# Mutating a nanobody against a putative anti-sigma-factor antagonist

The target was a protein of the putative anti-sigma-factor antagonist family, from Alphaproteobacteria.

Target sequence: MSITLSVQSAGNVATVVVRGALTSDTQTAFKQQVEPVLSNPSVSKIKLDFSGLQSIEAASSGMLMFLSATAKSKNKSLGVSNANQQVLAVMHKANLGKVLEIA

Starting nanobody, numbered sequentially rather than by an antibody scheme: QVKLEESGGGLVQAGGSLRLSCAASERLSGDPMMAWFRQAPGAEREFVAVILGGGVNTYYADSVKGRFTISRDNAKVTVYLQMNNLKREDTAVYFCAVFLKDEYYPRSQPKKYWGQGTQVTVSS

Predicted structure:
């Protein structure tokens, strides 16, 4: 299973459309693809669009904690939208709603 | 205003251990996310570890996984970083951070707090 990100920018908002699955095998690729968005000084708000994310392993949900902490350290907000029921269940069990805006 | 106070840094030989502490000046609602970052000379500040409220959910940078342990005392709003098997590349100023979720706090309150940093120096 792979993971790919497509970035769409409008002003200071970057929408990151995520396709595939977030697993121990794909999380390095995910980090590498999100890095340019986290480092872009013109971006102050990041919206992860999970409409193409088929699944997330529970062990990989910590990657979202890393993203939230890193975005906040760079004065950016981070949210998630369009997650399916499996992905939402994993994120809620990991208490990610306390550190992410989940739509 | 929340203030963060770090302690526990210092000089240590490679292979040694240190325990960092960071205490918030007041109790925080919403079980904030707490983290450690570090900044080596000439480098950007980098992520080290993060912990959510409840003290169970953690995540570590690959460079420290298996050697460092983040933990927290929710009653005192204190975060710790146990650093074992220290290496020269761990030499840095270590900063604790507390991140608050927007909807739990007034708009006038900062949502991010940093400590002043504590120096960790690993010698051969």
């Amino acid at each position: 299973m792979s993971i790919t990100l497509s970035v769409q920018s409008a002003g200071n908002v970057a929408t990151v459309v995520v396709r595939g699955a977030l697993t121990s095998d794909t999380q390095t690729a995910f980090k590498q693809q999100v890095e340019p968005v986290l480092s872009n000084p013109s971006v102050s708000k990041i919206k992860l669009d999970f409409s193409g994310l088929q699944s997330i392993e529970a062990a990989s949900s910590g990657m979202l904690m890393f993203l939230s902490a890193t975005a906040k350290s760079k004065n950016k907000s981070l949210g998630v939208s369009n997650a399916n029921q499996q992905v939402l269940a994993v994120m809620h069990k990991a208490n990610l709603g306390k550190v992410l805006e989940i739509a | 205003q929340v203030k963060l106070e770090e302690s526990g840094g210092g000089l240590v030989q490679a292979g040694g251990s240190l325990r960092l502490s960071c205490a918030a000046s007041e109790r925080l609602s919403g079980d904030p996310m707490m983290a450690w970052f570090r900044q080596a000379p000439g480098a950007e500040r980098e992520f080290v570890a993060v912990i959510l409220g409840g003290g169970v959910n953690t995540y570590y940078a690959d460079s420290v996984k298996g050697r460092f342990t983040i933990s927290r005392d929710n009653a005192k709003v204190t975060v710790y970083l146990q650093m074992n098997n220290l290496k020269r590349e761990d030499t840095a100023v270590y900063f604790c951070a507390v991140f608050l979720k927007d909807e739990y706090y007034p708009r006038s309150q900062p949502k991010k707090y940093w400590g002043q940093g504590t120096q960790v120096t690993v010698s051969s």

Every structure and every conclusion about binding here came from computational prediction, not measurement.

## Step 1: Leu52 to Met

Relative to the starting design, the first template, methionine in place of Leu52 did not alter the predicted association. Both side chains reached from CDR2 to the target's Met65, Asn95 and Val99, suggesting that one flexible hydrophobic group could stand in for another. The template kept leucine.

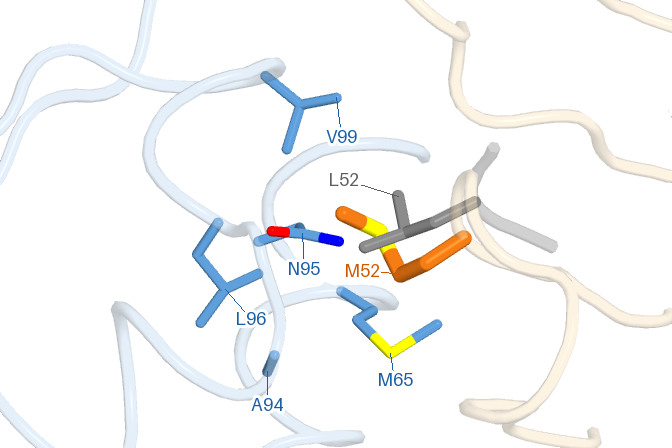
Methionine in place of Leu52 near the target's Met65, Asn95 and Val99, with the old side chain gray, the new one orange and target residues blue. In every panel, a dashed line is a polar contact in that particular model; some don't hold up in repeat predictions, and the text doesn't count them.

## Step 2: Asp31 to Asn, Met33 to Phe, Asn57 to Asp

With asparagine in place of Asp31, phenylalanine in place of Met33 and aspartate in place of Asn57, the predicted hold loosened greatly. In the template, Asp31 formed a salt bridge with the target's Lys98, Met33 lay against Ser68, Ala69, Lys72 and Val99, and Asn57 hydrogen-bonded to the Ala94 backbone. The discarded variant had no reliable modelled placement, so its contacts could not identify a cause.

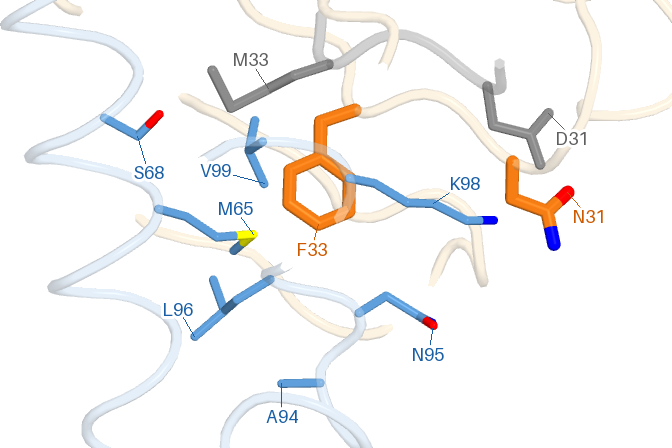
Phenylalanine in place of Met33 and asparagine in place of Asp31, with target residues including Ser68, Lys98 and Val99.

## Step 3: Gly30 to Arg, Asp31 to Asn, Tyr59 to Gln

Given arginine in place of Gly30, asparagine in place of Asp31 and glutamine in place of Tyr59, the variant was expected to bind far less well than the template. Position 30 stayed clear of the target, but the Lys98 salt bridge vanished. The Tyr59 ring had covered the target's Gly62, Met63 and Phe66, whereas glutamine reached only Gly62. The binder's Leu52 also left Asn95 and Val99. Lost charge and lost hydrophobic cover could both have mattered.

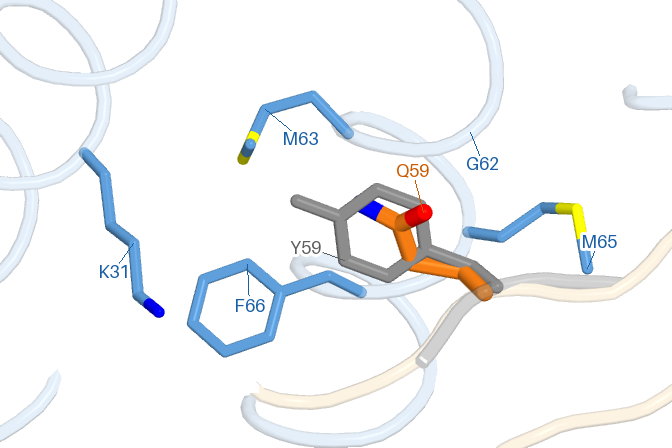
Glutamine in place of Tyr59 near the target's Gly62, Met63 and Phe66.

## Step 4: Gly30 to Gln

Modelling glutamine in place of Gly30 appeared to leave binding unaffected. Neither residue made lasting contact with the target from this CDR1 position, and the template stayed unchanged.

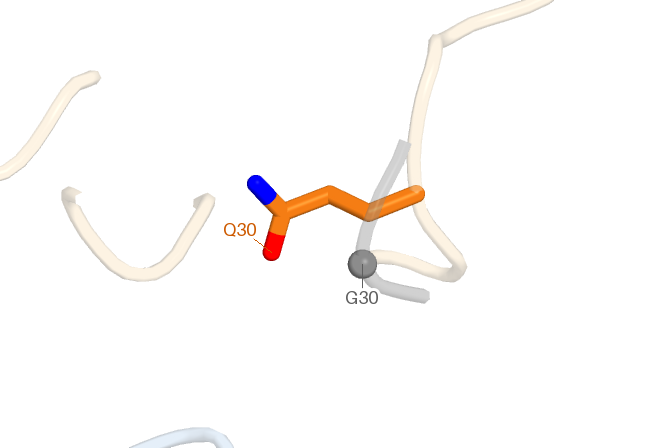
Glutamine in place of Gly30, with no target residue near enough to draw.

## Step 5: Gly55 to Glu, Tyr104 to Ser, Lys112 to Ser

With glutamate in place of Gly55, serine in place of Tyr104 and serine in place of Lys112, predicted affinity was higher than the template's. Positions 55 and 104 made no lasting target contact before or after. In CDR3, Lys112 had hydrogen-bonded to the target's Asn75 and Lys72 backbone, while serine only grazed Lys72.

Elsewhere, the binder's Met33 traded Lys72 for Met65, Arg107 bonded to the target's Ile102 backbone, and Gln109 met Ser77. Removing a positive charge near Lys72 may have helped, but no mutation was isolated. All three entered the template.

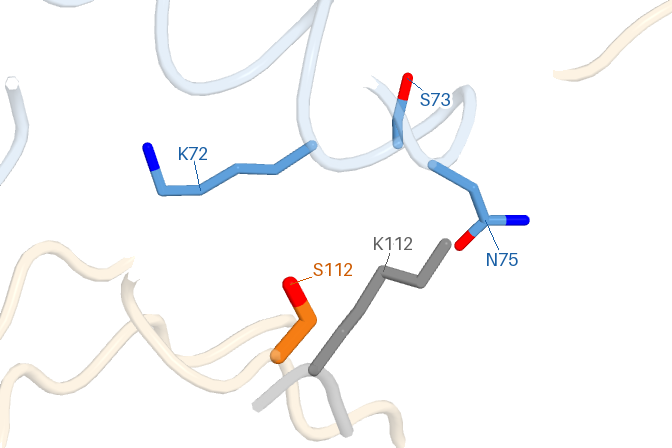
Serine in place of Lys112 near the target's Lys72, Ser73 and Asn75.

## Step 6: Arg107 to Tyr

Tyrosine in place of Arg107 left the predicted association about the same and was not kept. This CDR3 position lost its hydrogen bond to the target's Ile102 and merely brushed Glu101, suggesting that the bond had contributed little.

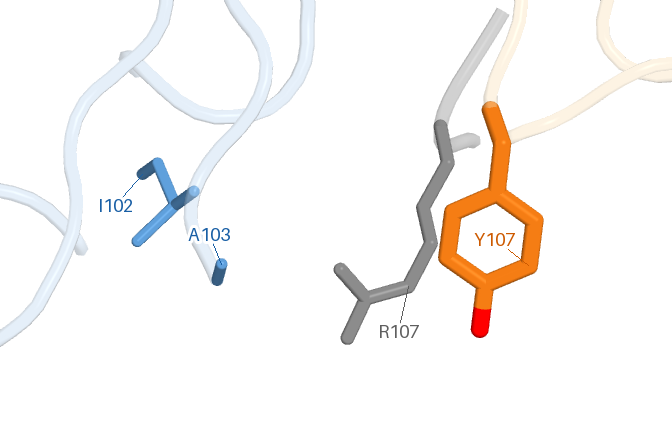
Tyrosine in place of Arg107 near the target's Ile102 and Ala103.

## Step 7: Met33 to Thr

With threonine in place of Met33, the modelled hold loosened sharply. Methionine had stretched from CDR1 across the target's Met65, Ser68, Ala69 and Val99, while the shorter, more polar threonine retained only Val99. A new salt bridge between the binder's Glu103 and the target's Lys98 did not compensate. This patch apparently needed a long nonpolar side chain, and methionine stayed.

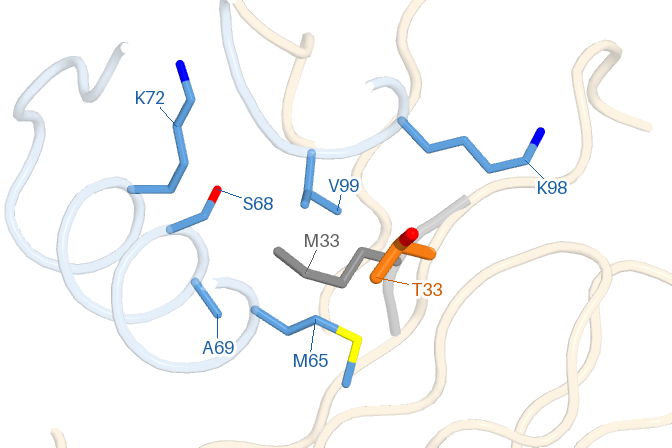
Threonine in place of Met33 near the target's Met65, Ser68, Ala69 and Val99.

## Step 8: Pro110 to Leu

Given leucine in place of Pro110, the variant was expected to surpass the template in binding. Leucine preserved this CDR3 position's contacts with the target's Lys72 and Val99 and added a hydrogen bond from its own backbone to Lys72. Proline lacks an amide hydrogen and constrains the chain, so replacing it may have allowed that bond.

The binder's Ser112 also settled against Lys72, although Phe47 left Ala69, Arg107 left Ile102 and Gln109 left Ser77. Leu110 joined the template.

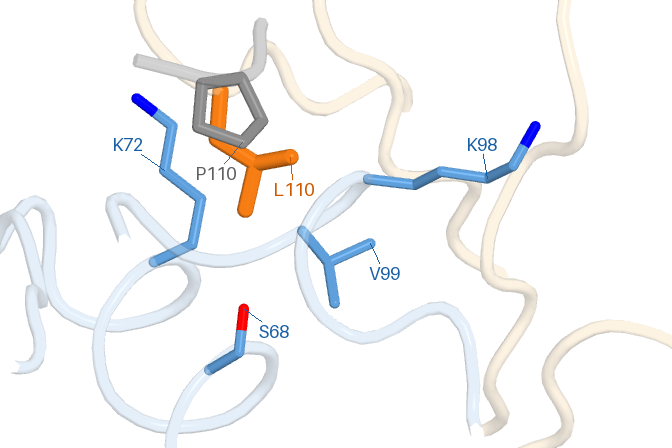
Leucine in place of Pro110 near the target's Ser68, Lys72, Lys98 and Val99.

## Step 9: Leu52 to Ile

Modelling isoleucine in place of Leu52 appeared to impair binding. It touched the same target residues, Met65, Asn95 and Val99, but the binder's Asn57 lost its hydrogen bond to Ala94. Isoleucine branches closer to the backbone than leucine or methionine and may have fitted less comfortably. Leucine remained.

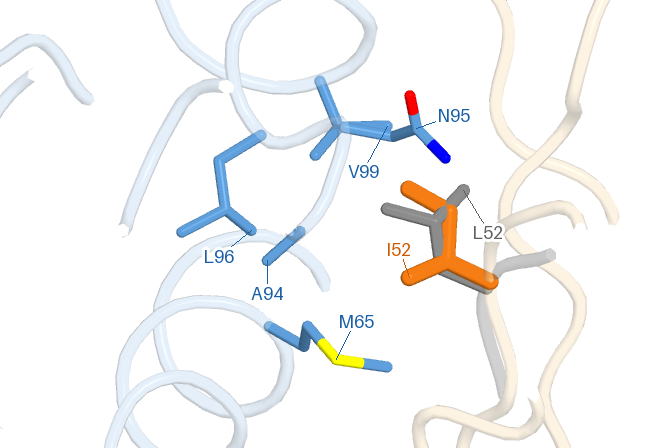
Isoleucine in place of Leu52 near the target's Met65, Ala94, Asn95 and Val99.

## Step 10: Thr58 to Ile, Arg107 to Gly, Ser112 to Val

With isoleucine in place of Thr58, glycine in place of Arg107 and valine in place of Ser112, predicted affinity was lower than the template's. Position 58 still grazed the target's Met65, position 112 still met Lys72, and Gly107 came lightly against Glu101. The binder's Met33 lost Ser68, but these small shifts did not clearly explain the decline. None was kept.

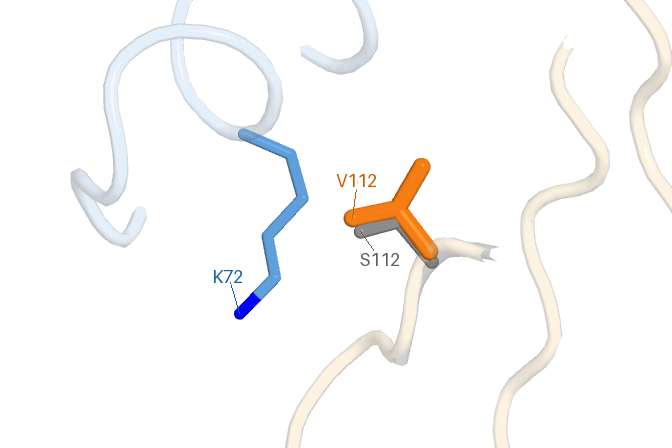
Valine in place of Ser112 beside the target's Lys72.

## Step 11: Leu52 to Met, Phe99 to Leu, Leu110 to Met

Together, methionine in place of Leu52, leucine in place of Phe99 and methionine in place of Leu110 greatly weakened the predicted association. Each position kept its partners, including the target's Ala69 and Lys72 for position 99. However, the binder's Asp31 left Lys98, and Asn57 and Lys101 lost hydrogen bonds to the Ala94 and Leu100 backbones, respectively. Because Met52 had been tolerated alone, suspicion fell on the CDR3 mutations, without separating them. The template stood.

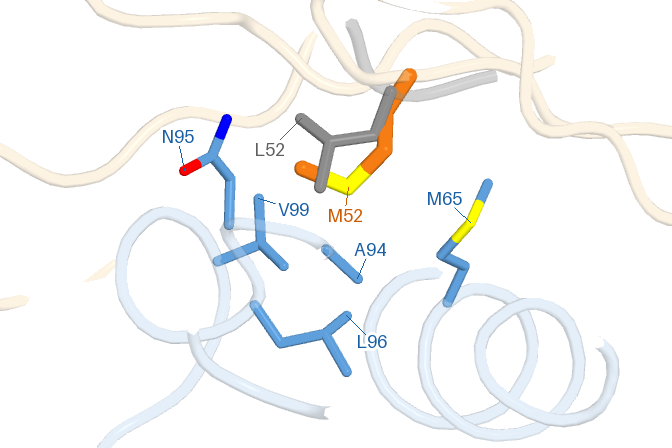
Methionine in place of Leu52 near the target's Met65, Asn95 and Val99.

## Step 12: Val50 to Ile

With isoleucine in place of Val50, the predicted hold loosened. Both CDR2 side chains rested against the target's Met65, but the binder's Met33 lost Ser68. The extra carbon may have crowded an already filled space, and valine was retained.

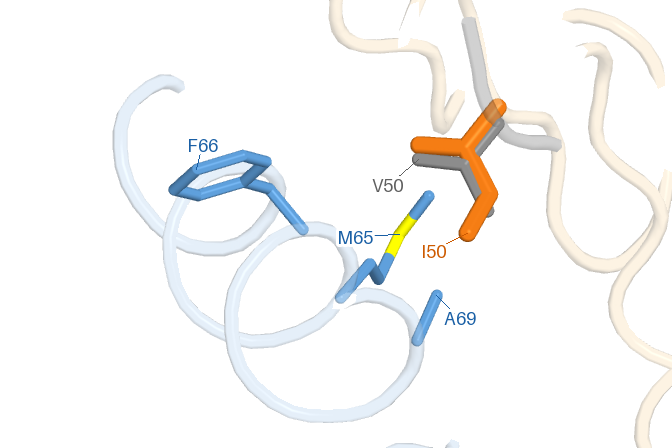
Isoleucine in place of Val50 near the target's Met65, Phe66 and Ala69.

## Step 13: Leu52 to Trp

Given tryptophan in place of Leu52, the variant was expected to fall far short of the template in binding. The ring kept the target's Met65 but exchanged Asn95 and Val99 for Gly62 and Leu96. Tryptophan also hydrogen-bonded to the Ala94 backbone, while the binder's Asn57 lost both that bond and Met65. It seemed too bulky, gaining contacts at its neighbor's expense, and was dropped.

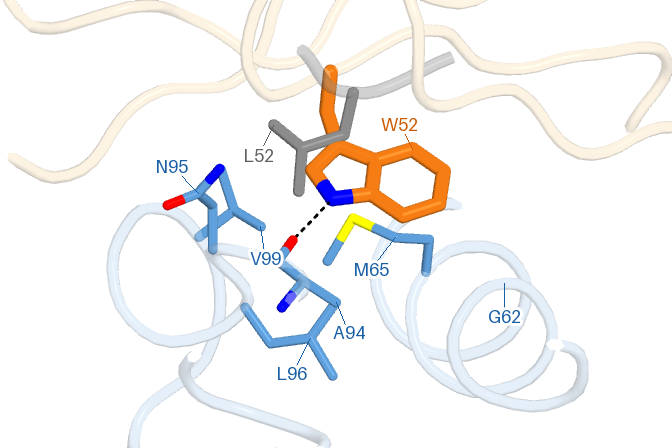
Tryptophan in place of Leu52 near the target's Gly62, Met65, Ala94 and Leu96.

## Step 14: Ile51 to Val, Tyr59 to Pro, Leu110 to Ala

Modelling valine in place of Ile51, proline in place of Tyr59 and alanine in place of Leu110 appeared to impair binding severely. Position 51 still only skimmed the target's Met65. Pro59 kept Gly62 and Phe66 but traded Met63 for Met65, which the binder's Met33 and Asn57 both lost. Ala110 touched Lys72 but lacked the backbone bond and the reach to Val99. Shrinking either Tyr59 or Leu110 could have been costly, and the set was discarded.

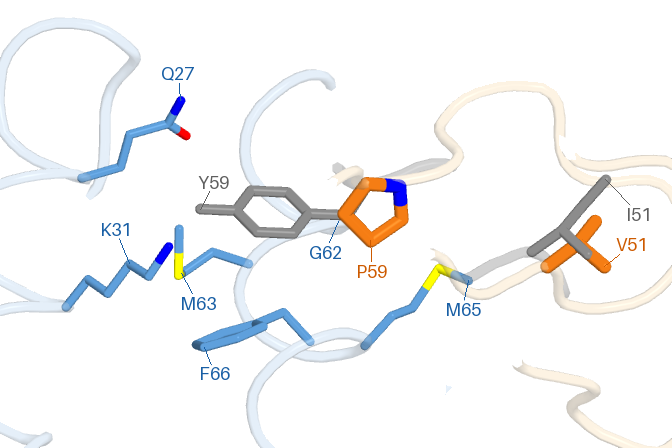
Proline in place of Tyr59 and valine in place of Ile51, with target residues including Gly62, Met63, Met65 and Phe66.

## Step 15: Asp31 to Tyr, Leu52 to Gln, Leu110 to Phe

With tyrosine in place of Asp31, glutamine in place of Leu52 and phenylalanine in place of Leu110, predicted affinity was much lower. Tyr31 still met the target's Lys98, though without a negative charge. Gln52 added a hydrogen bond to the Asn95 backbone but put a polar group beside Met65 and Val99. Phe110 spread onto Lys98 and Leu100 while losing the backbone bond to Lys72. The binder's Asn57 and Lys101 lost their bonds to Ala94 and Leu100. The cause could not be isolated, and the template remained.

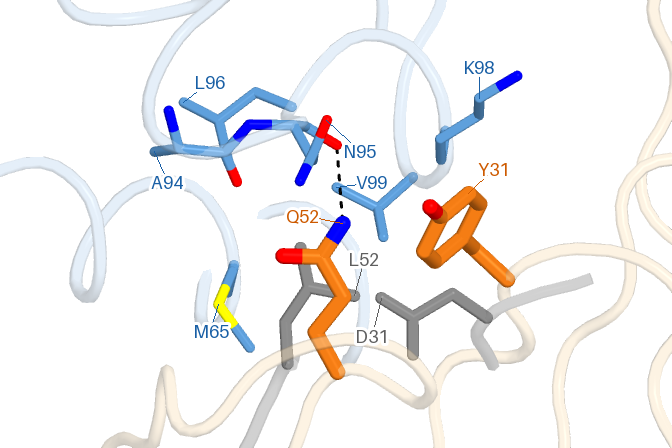
Glutamine in place of Leu52 and tyrosine in place of Asp31, with target residues including Met65, Asn95, Lys98 and Val99.

## Step 16: Leu52 to Met, Arg107 to Ser, Gln109 to Lys

Methionine in place of Leu52, serine in place of Arg107 and lysine in place of Gln109 did not appreciably alter the predicted association and were not adopted. Met52 added the target's Leu96 to its contacts, while positions 107 and 109 stayed unengaged. The binder's Asn57 lost its bond to Ala94, so that loss alone probably did not explain the earlier declines.

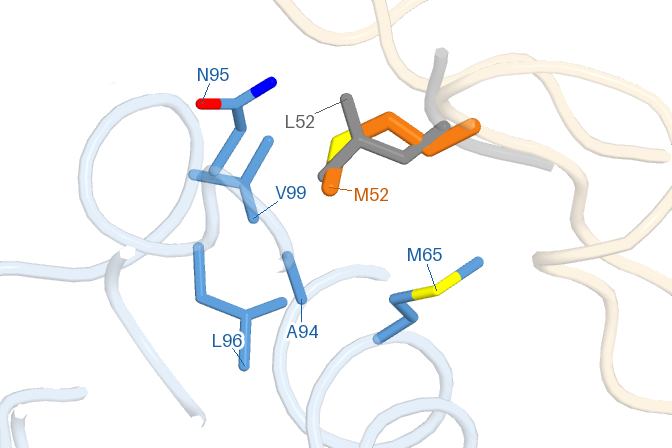
Methionine in place of Leu52 near the target's Met65, Asn95, Leu96 and Val99.

## Step 17: Leu52 to Ile, Tyr105 to Glu, Gln109 to Lys

With isoleucine in place of Leu52, glutamate in place of Tyr105 and lysine in place of Gln109, the modelled hold loosened. Ile52 kept the target's Met65, Asn95 and Val99, and neither CDR3 position had a lasting partner before or after. The contacts offered no explanation, but the result matched isoleucine alone, again suggesting a shape mismatch. The template was unchanged.

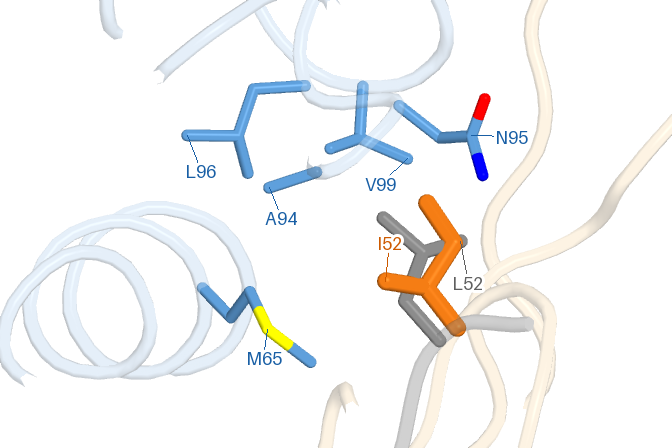
Isoleucine in place of Leu52 near the target's Met65, Asn95 and Val99.

## Step 18: Ile51 to Arg

Given arginine in place of Ile51, the variant was expected to roughly equal the template in binding. Both residues only skimmed the target's Met65, which may explain the tolerance. The binder's Leu52 gained Leu96 and Asp31 lost Lys98. Arginine was not adopted.

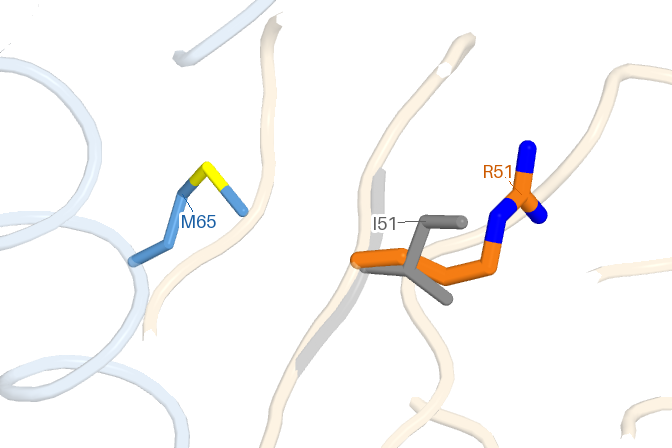
Arginine in place of Ile51 beside the target's Met65.

## The final design and what the target wanted

The best design was the template from step 8, carrying Glu55, Ser104, Leu110 and Ser112. It was predicted to bind far better than the start, with a confidently modelled interface.

Final sequence: QVKLEESGGGLVQAGGSLRLSCAASERLSGDPMMAWFRQAPGAEREFVAVILGGEVNTYYADSVKGRFTISRDNAKVTVYLQMNNLKREDTAVYFCAVFLKDESYPRSQLKSYWGQGTQVTVSS

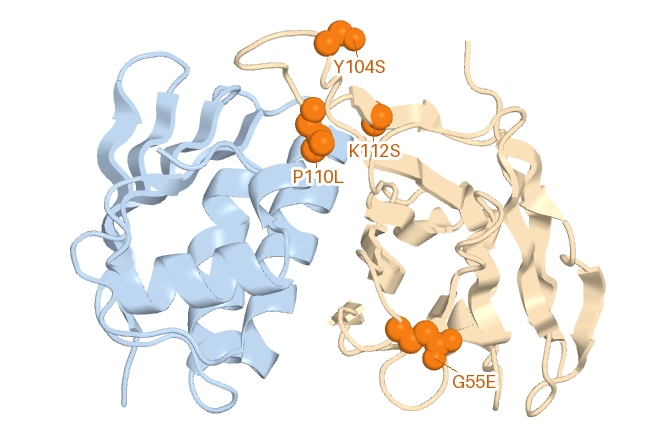
The final complex, with the target pale blue, the binder pale orange and side chains differing from the start as orange spheres.

The predictions favored close-fitting hydrophobic cover of the target's helical surface around Met65, Phe66, Ala69 and Val99. In the binder, that meant a long, flexible methionine at 33, a compact valine at 50, and leucine or methionine at 52. Leucine at 110 combined contact with Val99 and a backbone hydrogen bond to Lys72. Aromatic Tyr59 and Phe99 looked worth preserving, although neither was replaced alone.

The binder's framework added Phe37, Phe47 and Trp114 to this surface, and its Glu44 and Asp62 formed salt bridges with the target's Lys74 and Lys31, respectively. Asn57 and Lys101 supplied hydrogen bonds to the target's backbone. Binder positions 30, 51 and 107 tolerated the single mutations tried.

The predictions disfavored threonine at 33, isoleucine at 50 or 52, and tryptophan at 52. Every variant replacing Asp31 also fared poorly, though always alongside other mutations. Overall, they favored side chains of suitable size and shape over added contacts that displaced their neighbors.